The target is a PIN domain-containing protein from Actinomycetes.

Target sequence: MAPEVFLDASLFMGMHSTDPSLRAAATAFFAAHLERPVVMTYEEVGRCDDYVWRFPREVQDAYYPFMDVLHSLMPIRRRAYDADVLAALPGLPSQAEELRPRDRLLLASVVAAGGELVTLNPRLTALTGLGLPVRTPGPAADRGIFPADLDKLYEQSLVLEADHAEL

Starting minibinder: MKKKMSAEKFRKFLEEYLEERKRQLDRRRKHRKDRGPDGSSPTAEEIEEYYEELIELLEELLK

Co-folded model of the target and the binder:
């Protein structure tokens, strides 16, 4: 009925963005969706790890308590790429040929599922005018409110500062 | 543009993606070894299994 909502690494890491507007938009989205089913591919989970692992151990140790609890609280369906996703790749519009492999496969997985992607990745949001199922979380004035235990972990995790353009 | 991805481009994409996935699995295994059991996230084993299965799928498609 309603399309599945896919989230990517850029949205998750957006909660740690050095850009206050992007940070507020990402955190407001997660605060509003703590109890709503979402999809995240295993590839995108690993993409967060690839980025976070570039930071010192003590930064990682502050980050992961927040993220591990968030992943346990949210109804996140983890999804593997399969043959259907790979088969969808050739059918993407030619504008997708410029995408990096991870971005291209993410888009293919969303299209193959008939889903919708919420993202802060500028390479993907540049494609919204082509009728592709990609959108941003929208602007937010305030980040919203996490439950108290999660919020404490979030605040401690902010020693990690993300430049979303580098993902 | 009217053309979709050609079979040659598609094969090359899969070959490059396969090699990148192998490198990422290797990095994940090294990271888990370096951090030990206490440093692993609850999904770490699940993600490694995903990469292993994806690599098998890509290798089969490229035969």

Every structure and change in binding described here is computed, not measured.

Suppose we edit the binder with L to H at position 14, S to A at 41, T to D at 43 and L to K at 58. Is that an upgrade?

Result: No, a large predicted downgrade. Binder T43 and L58 originally rest against target R78 and L86, respectively. The variant cannot be placed reliably, so its contacts are unknown, though replacing two helical leucines with polar residues may unsettle the fold.

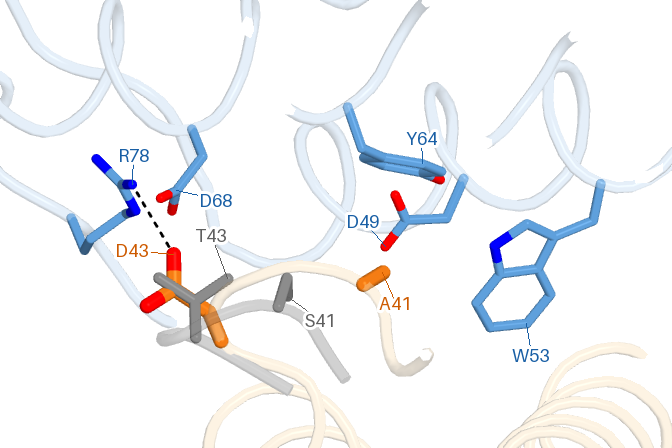
S to A at 41 and T to D at 43 (old side chains gray, new orange), with target D68 and R78 in blue. Each close-up shows one of several predicted models, with close polar atoms joined by dashes; the text counts only contacts that most of the models share.

If we make M to V at position 5, H to W at 31, R to I at 35 and P to R at 42, do we lose affinity?

Result: Yes, predicted affinity falls steeply. Binder position 5 releases target P90 and R104, and position 42 leaves target D68. Binder W31 and I35 still touch target W53 and R57, but the old hydrogen bonds and salt bridge disappear. Any of these losses could contribute.

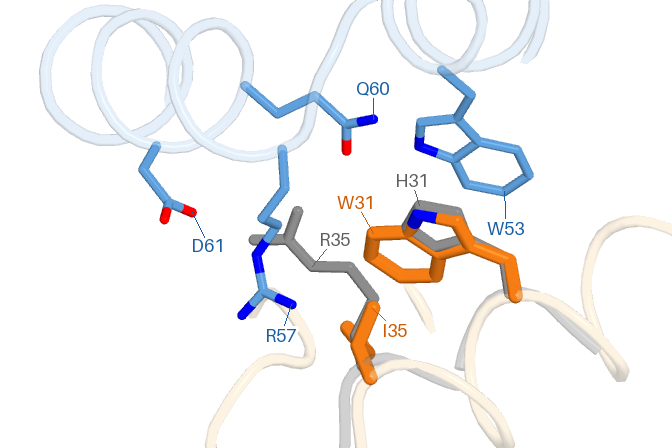
H to W at 31 and R to I at 35, with target W53, R57, Q60 and D61.

Do F to K at position 10 and Q to L at 24 improve, impair or maintain binding?

Result: They are predicted to maintain it. Binder position 10 gives up its packing against target L89 and P90, while position 24 remains marginal. A new hydrogen bond from binder Y51 to target R102 may compensate.

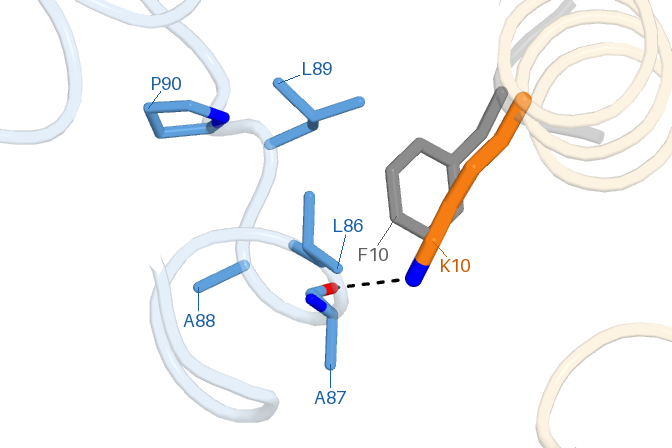
F to K at 10, with target L86, L89 and P90.

How does affinity respond to L to I at position 14, S to E at 41, Y to L at 50 and L to A at 57?

Result: Predicted affinity decreases sharply, and no dependable complex emerges. In the current lead, still the starting design, binder Y50 hydrogen-bonds to target E43, and binder L57 lies against target D82, A83 and L86. Leucine cannot make that bond and alanine covers less surface, both plausible costs.

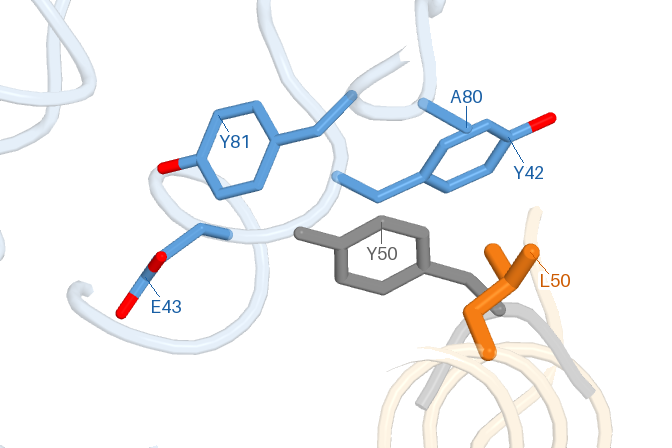
Y to L at 50, with target Y42, E43, A80 and Y81.

Would swapping in R to N at position 27 and L to E at 61 be an upgrade?

Result: No, the prediction is more of a wash. Binder position 27 only grazes target W53 either way. Binder E61 meets target L86 as leucine did, suggesting that this position need not be hydrophobic.

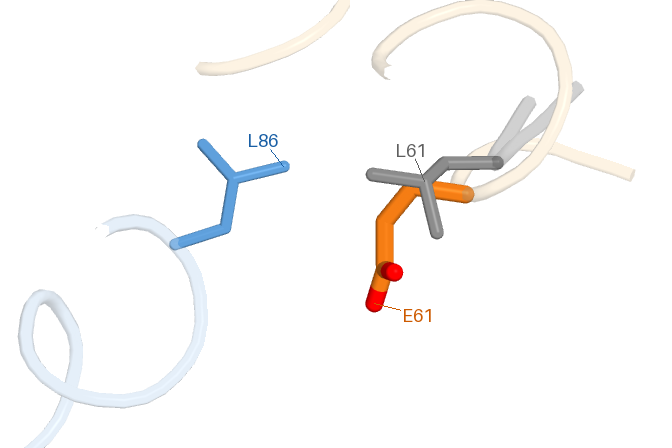
L to E at 61, with target L86.

Do we lose affinity with R to K at position 21, I to H at 47, Y to F at 51 and L to T at 54?

Result: Yes, modelled affinity falls a long way. Binder K21 keeps the salt bridge to target E43, and binder H47 still meets target V45. However, position 54 leaves the interface, and binder L57 and L58 lose target A83 and L86, respectively. The second helix may sit less snugly.

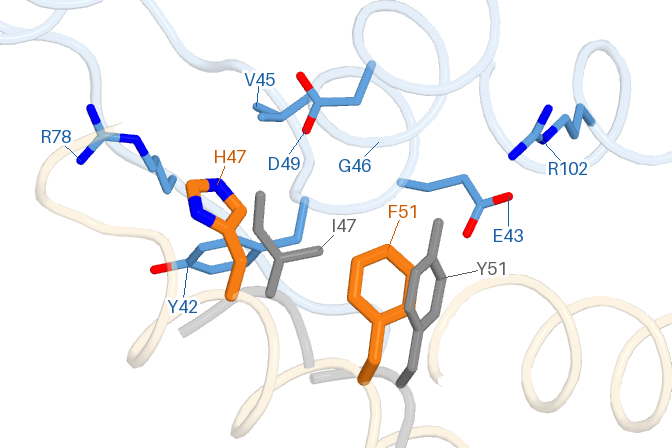
I to H at 47 and Y to F at 51, with target Y42, E43 and V45.

What should we expect from F to H at position 13, E to L at 20, H to F at 31 and L to I at 57?

Result: Predicted binding is severely impaired, with no trustworthy placement to inspect. Binder F13 normally nestles among target L89, P101, R104 and L105. Polar histidine may suit that largely greasy patch poorly, but the other edits could also be responsible.

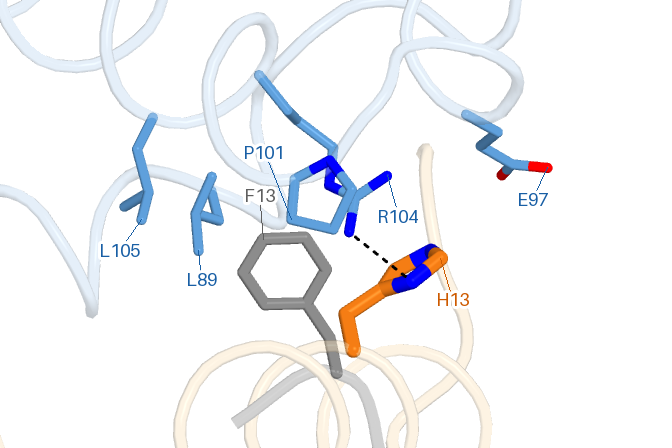
F to H at 13, with target L89, P101, R104 and L105.

What effect do S to T at position 41 and L to F at 54 have?

Result: None discernible on predicted affinity. Both positions previously just skim the surface. Now binder T41 reaches target H71, and binder F54 meets target Y81, L86 and L105. Extra contact does not guarantee a gain.

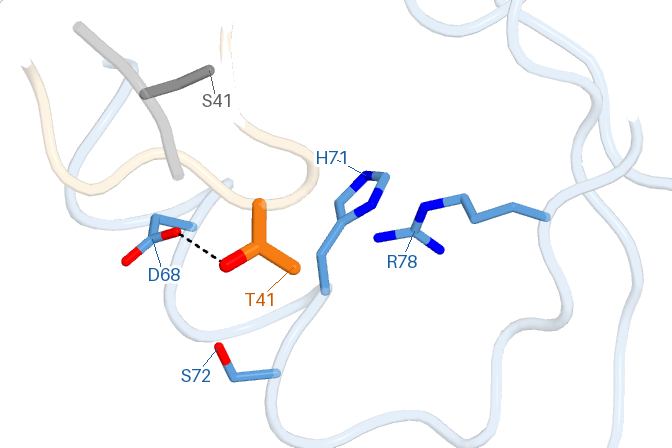
S to T at 41, with target D68 and H71 and the old binder overlaid on the new pose.

Suppose we try K to N at position 4, E to D at 20, H to K at 31 and L to I at 61. Is binding upgraded?

Result: No, it is computed to be about level. Binder K31 stays against target W53 without histidine's hydrogen bonds, so those seem dispensable here. The other edited positions end up with faint contact at most.

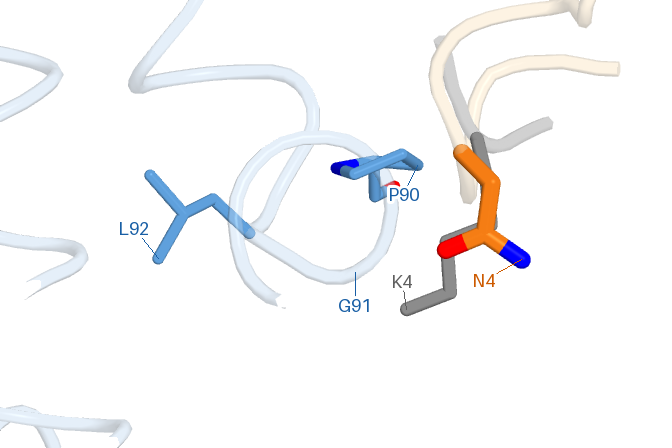
K to N at 4, with target P90, G91 and L92.

If we make F to A at position 10, F to M at 13, R to A at 28 and L to V at 61, does affinity fall?

Result: No, predicted affinity is kept, although position 10 loses target P90, position 28 its salt bridge to target D49, and position 61 most contact with target L86. Binder M13 retains all of phenylalanine's partners, suggesting that another sizeable hydrophobic side chain can serve.

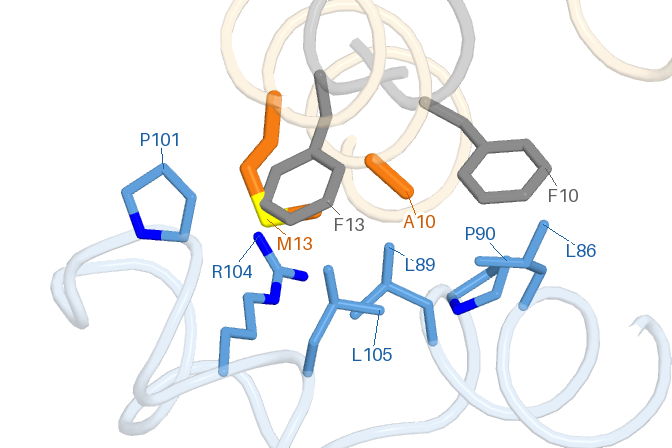
F to M at 13 and F to A at 10, with target L89, P90, P101 and L105.

Would L to K at position 57 and L to M at 61 improve, impair or maintain binding?

Result: They are expected to impair it greatly. Binder M61 keeps target L86, but binder K57 only brushes target Y81 and D82, and binder Y50 loses its hydrogen bond to target E43. Since position 61 tolerates varied replacements, the likelier cause is a charge where L57 used to pack.

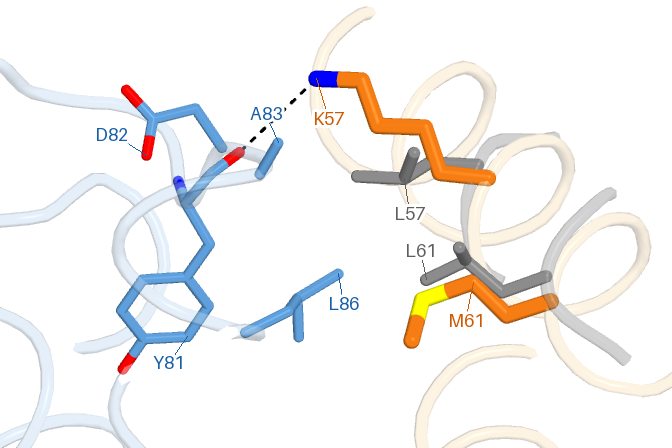
L to K at 57 and L to M at 61, with target Y81, D82, A83 and L86.

How do Y to F at position 17 and I to L at 47 affect affinity?

Result: Computed affinity hardly moves. Lacking a hydroxyl, binder F17 drops the hydrogen bond to target E43 but stays against target L105, so the ring may matter more. Binder L47 keeps target V45 and adds its neighbours Y42 and G46.

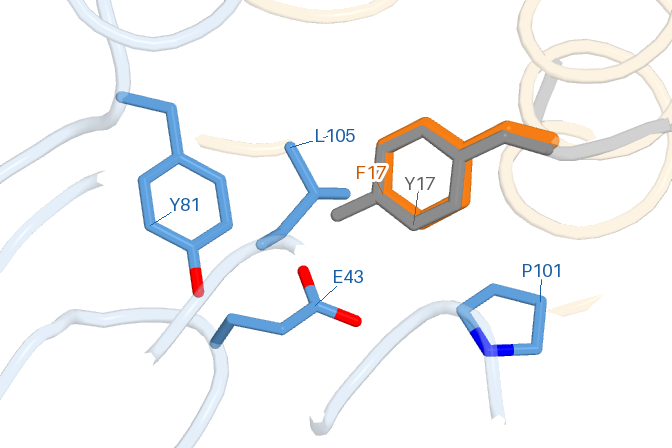
Y to F at 17, with target E43 and L105.

Would K to S at position 4 and K to E at 9 be an upgrade?

Result: No, a predicted wash. Binder position 9 loses its salt bridge to target E97, while binder S4 gains hydrogen bonds to the target backbone at P90 and L92. These may cancel, or both may matter little.

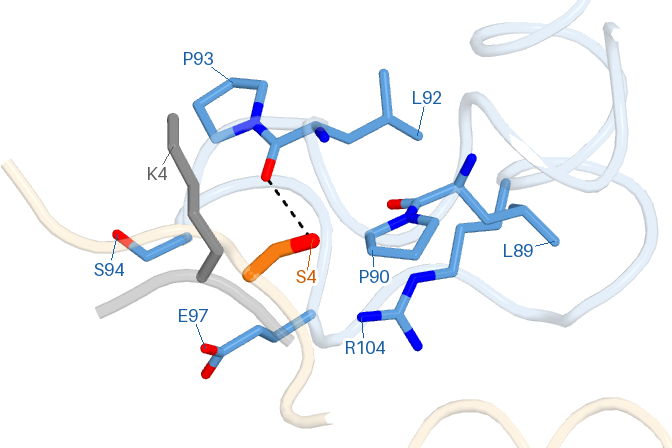
K to S at 4, with target P90 and L92.

Do we lose affinity with Y to R at position 17, R to H at 35, E to Y at 46 and L to E at 61?

Result: Yes, predicted affinity falls. Binder R17 lies against target P101 and L105 without bonding to target E43, and binder H35 lacks arginine's links to target Q60 and D61. Positions 46 and 61 keep their partners. Phenylalanine at 17 also lacks the E43 bond, so arginine's charge is a likelier problem there, though no edit is isolated.

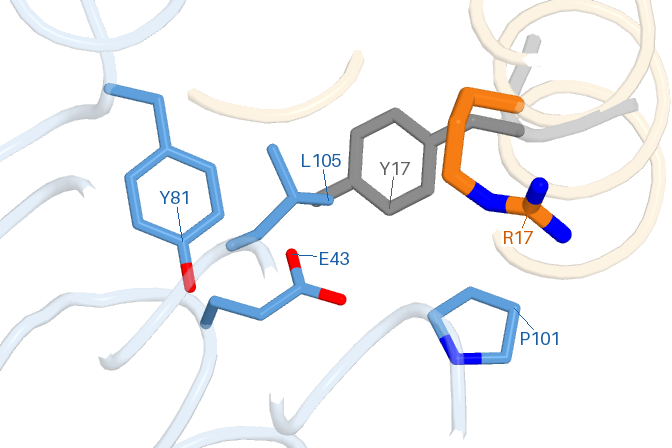
Y to R at 17, with target E43, P101 and L105.

Do Y to F at position 17, E to S at 20, G to Y at 39 and L to I at 61 improve, impair or maintain binding?

Result: They are predicted to improve it, and all four carry forward into the current lead. Where glycine had no lasting contact, binder Y39 lies against target Y64, P65 and D68, and neighbouring binder S40 now hydrogen-bonds to that aspartate. Binder F17 and I61 keep target L105 and L86, while S20 sits clear. The edits at 17 and 61 already appear in neutral variants, so the loop plausibly supplies the gain, though this is unproven.

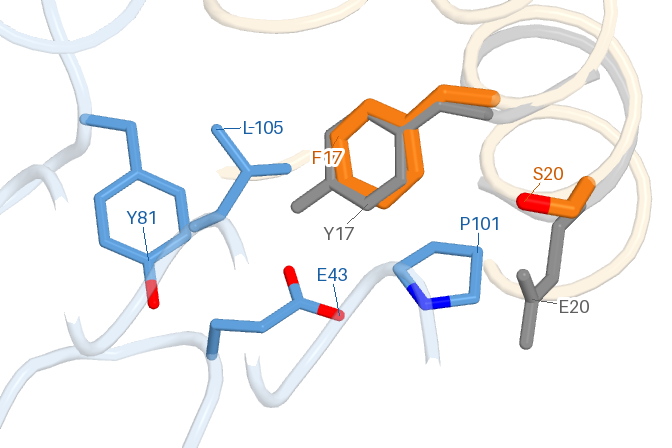
Y to F at 17 and E to S at 20, with target E43, P101 and L105.

What do M to F at position 1 and S to M at 40 do to affinity?

Result: Predicted affinity increases, and both edits join the current lead. Binder position 1 stays off the interface, while position 40 trades hydrogen bonds to target D68 for packing against target W53. Binder H31 and the Y39 backbone also gain hydrogen bonds to that tryptophan. Methionine suits an aromatic face and may reseat the loop, although neither edit is tested alone.

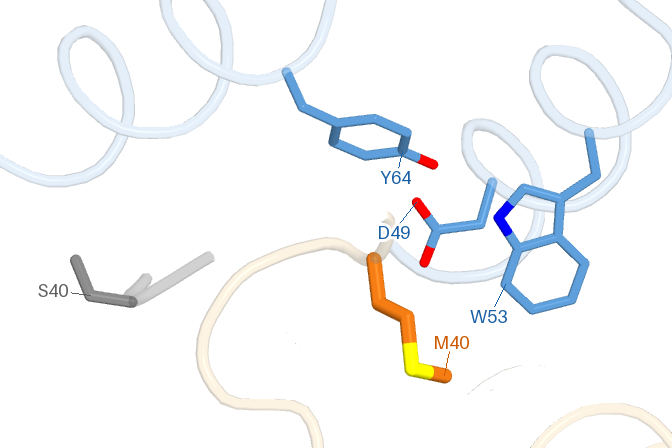
S to M at 40, with target D49, W53 and Y64 and the old binder overlaid on the new pose.

Suppose we swap in R to K at position 21 and S to I at 41. Is that an upgrade?

Result: No, a predicted downgrade. Binder K21 preserves the salt bridge to target E43. In the current lead, binder S41 hydrogen-bonds to target D49, whereas isoleucine, lacking a hydroxyl, moves to target H71 and S72. Binder H31 and Y39 lose their bonds to target W53, suggesting that serine helps hold the loop in place.

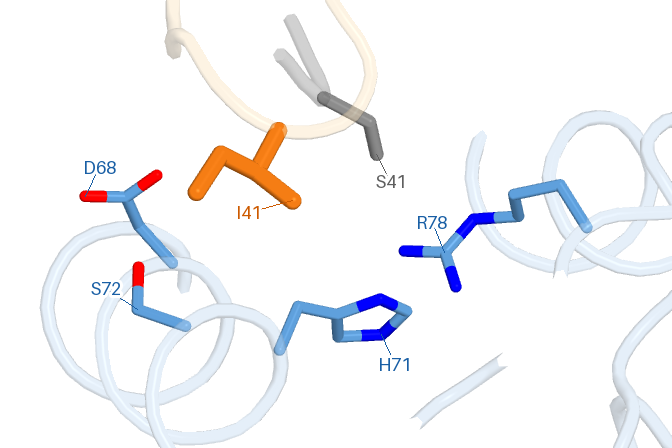
S to I at 41, with target H71 and S72 and the old binder overlaid on the new pose.

If we make K to G at position 3 and A to Q at 44, do we lose affinity?

Result: No, predicted affinity is kept, and the current lead stands. Binder position 3 only skims the region around target S94, and position 44 makes no lasting contact either way.

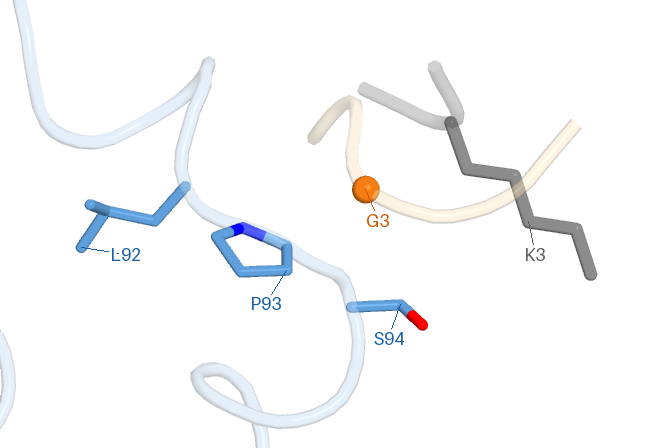
K to G at 3, with target L92, P93 and S94.

The best design, predicted to bind far better than the start, carries M to F at position 1, Y to F at 17, E to S at 20, G to Y at 39, S to M at 40 and L to I at 61.

Final sequence: FKKKMSAEKFRKFLEEFLESRKRQLDRRRKHRKDRGPDYMSPTAEEIEEYYEELIELLEEILK

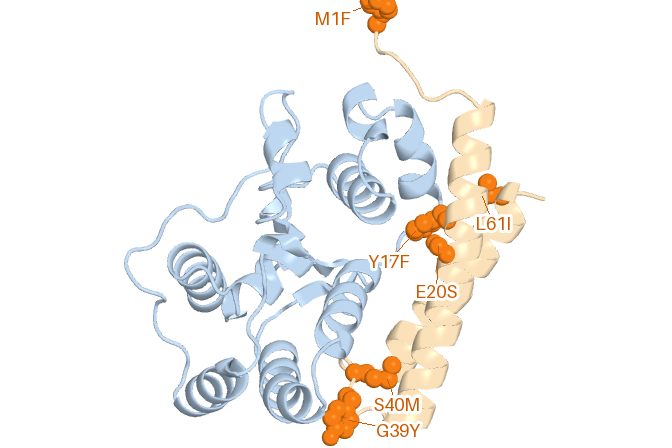
The final complex, target pale blue and binder pale orange, with changed side chains as orange spheres.

So what does this target want? The predictions favor hydrophobic side chains at binder positions 13, 17 and 57, covering target L86, L89, P101 and L105, with leucine preferred at 57. They favor keeping binder R21 and Y50 paired with target E43. In the binder's loop, they favor tyrosine at 39 near target R57 and Y64, methionine at 40 against target W53, and serine at 41 bonding to target D49.

Binder positions 4, 10 and 61 appear forgiving. The predictions argue against lysine at 57 and, more tentatively, histidine at 13, arginine at 17, leucine at 50 and isoleucine at 41. Because every variant combines edits, each preference remains an inference.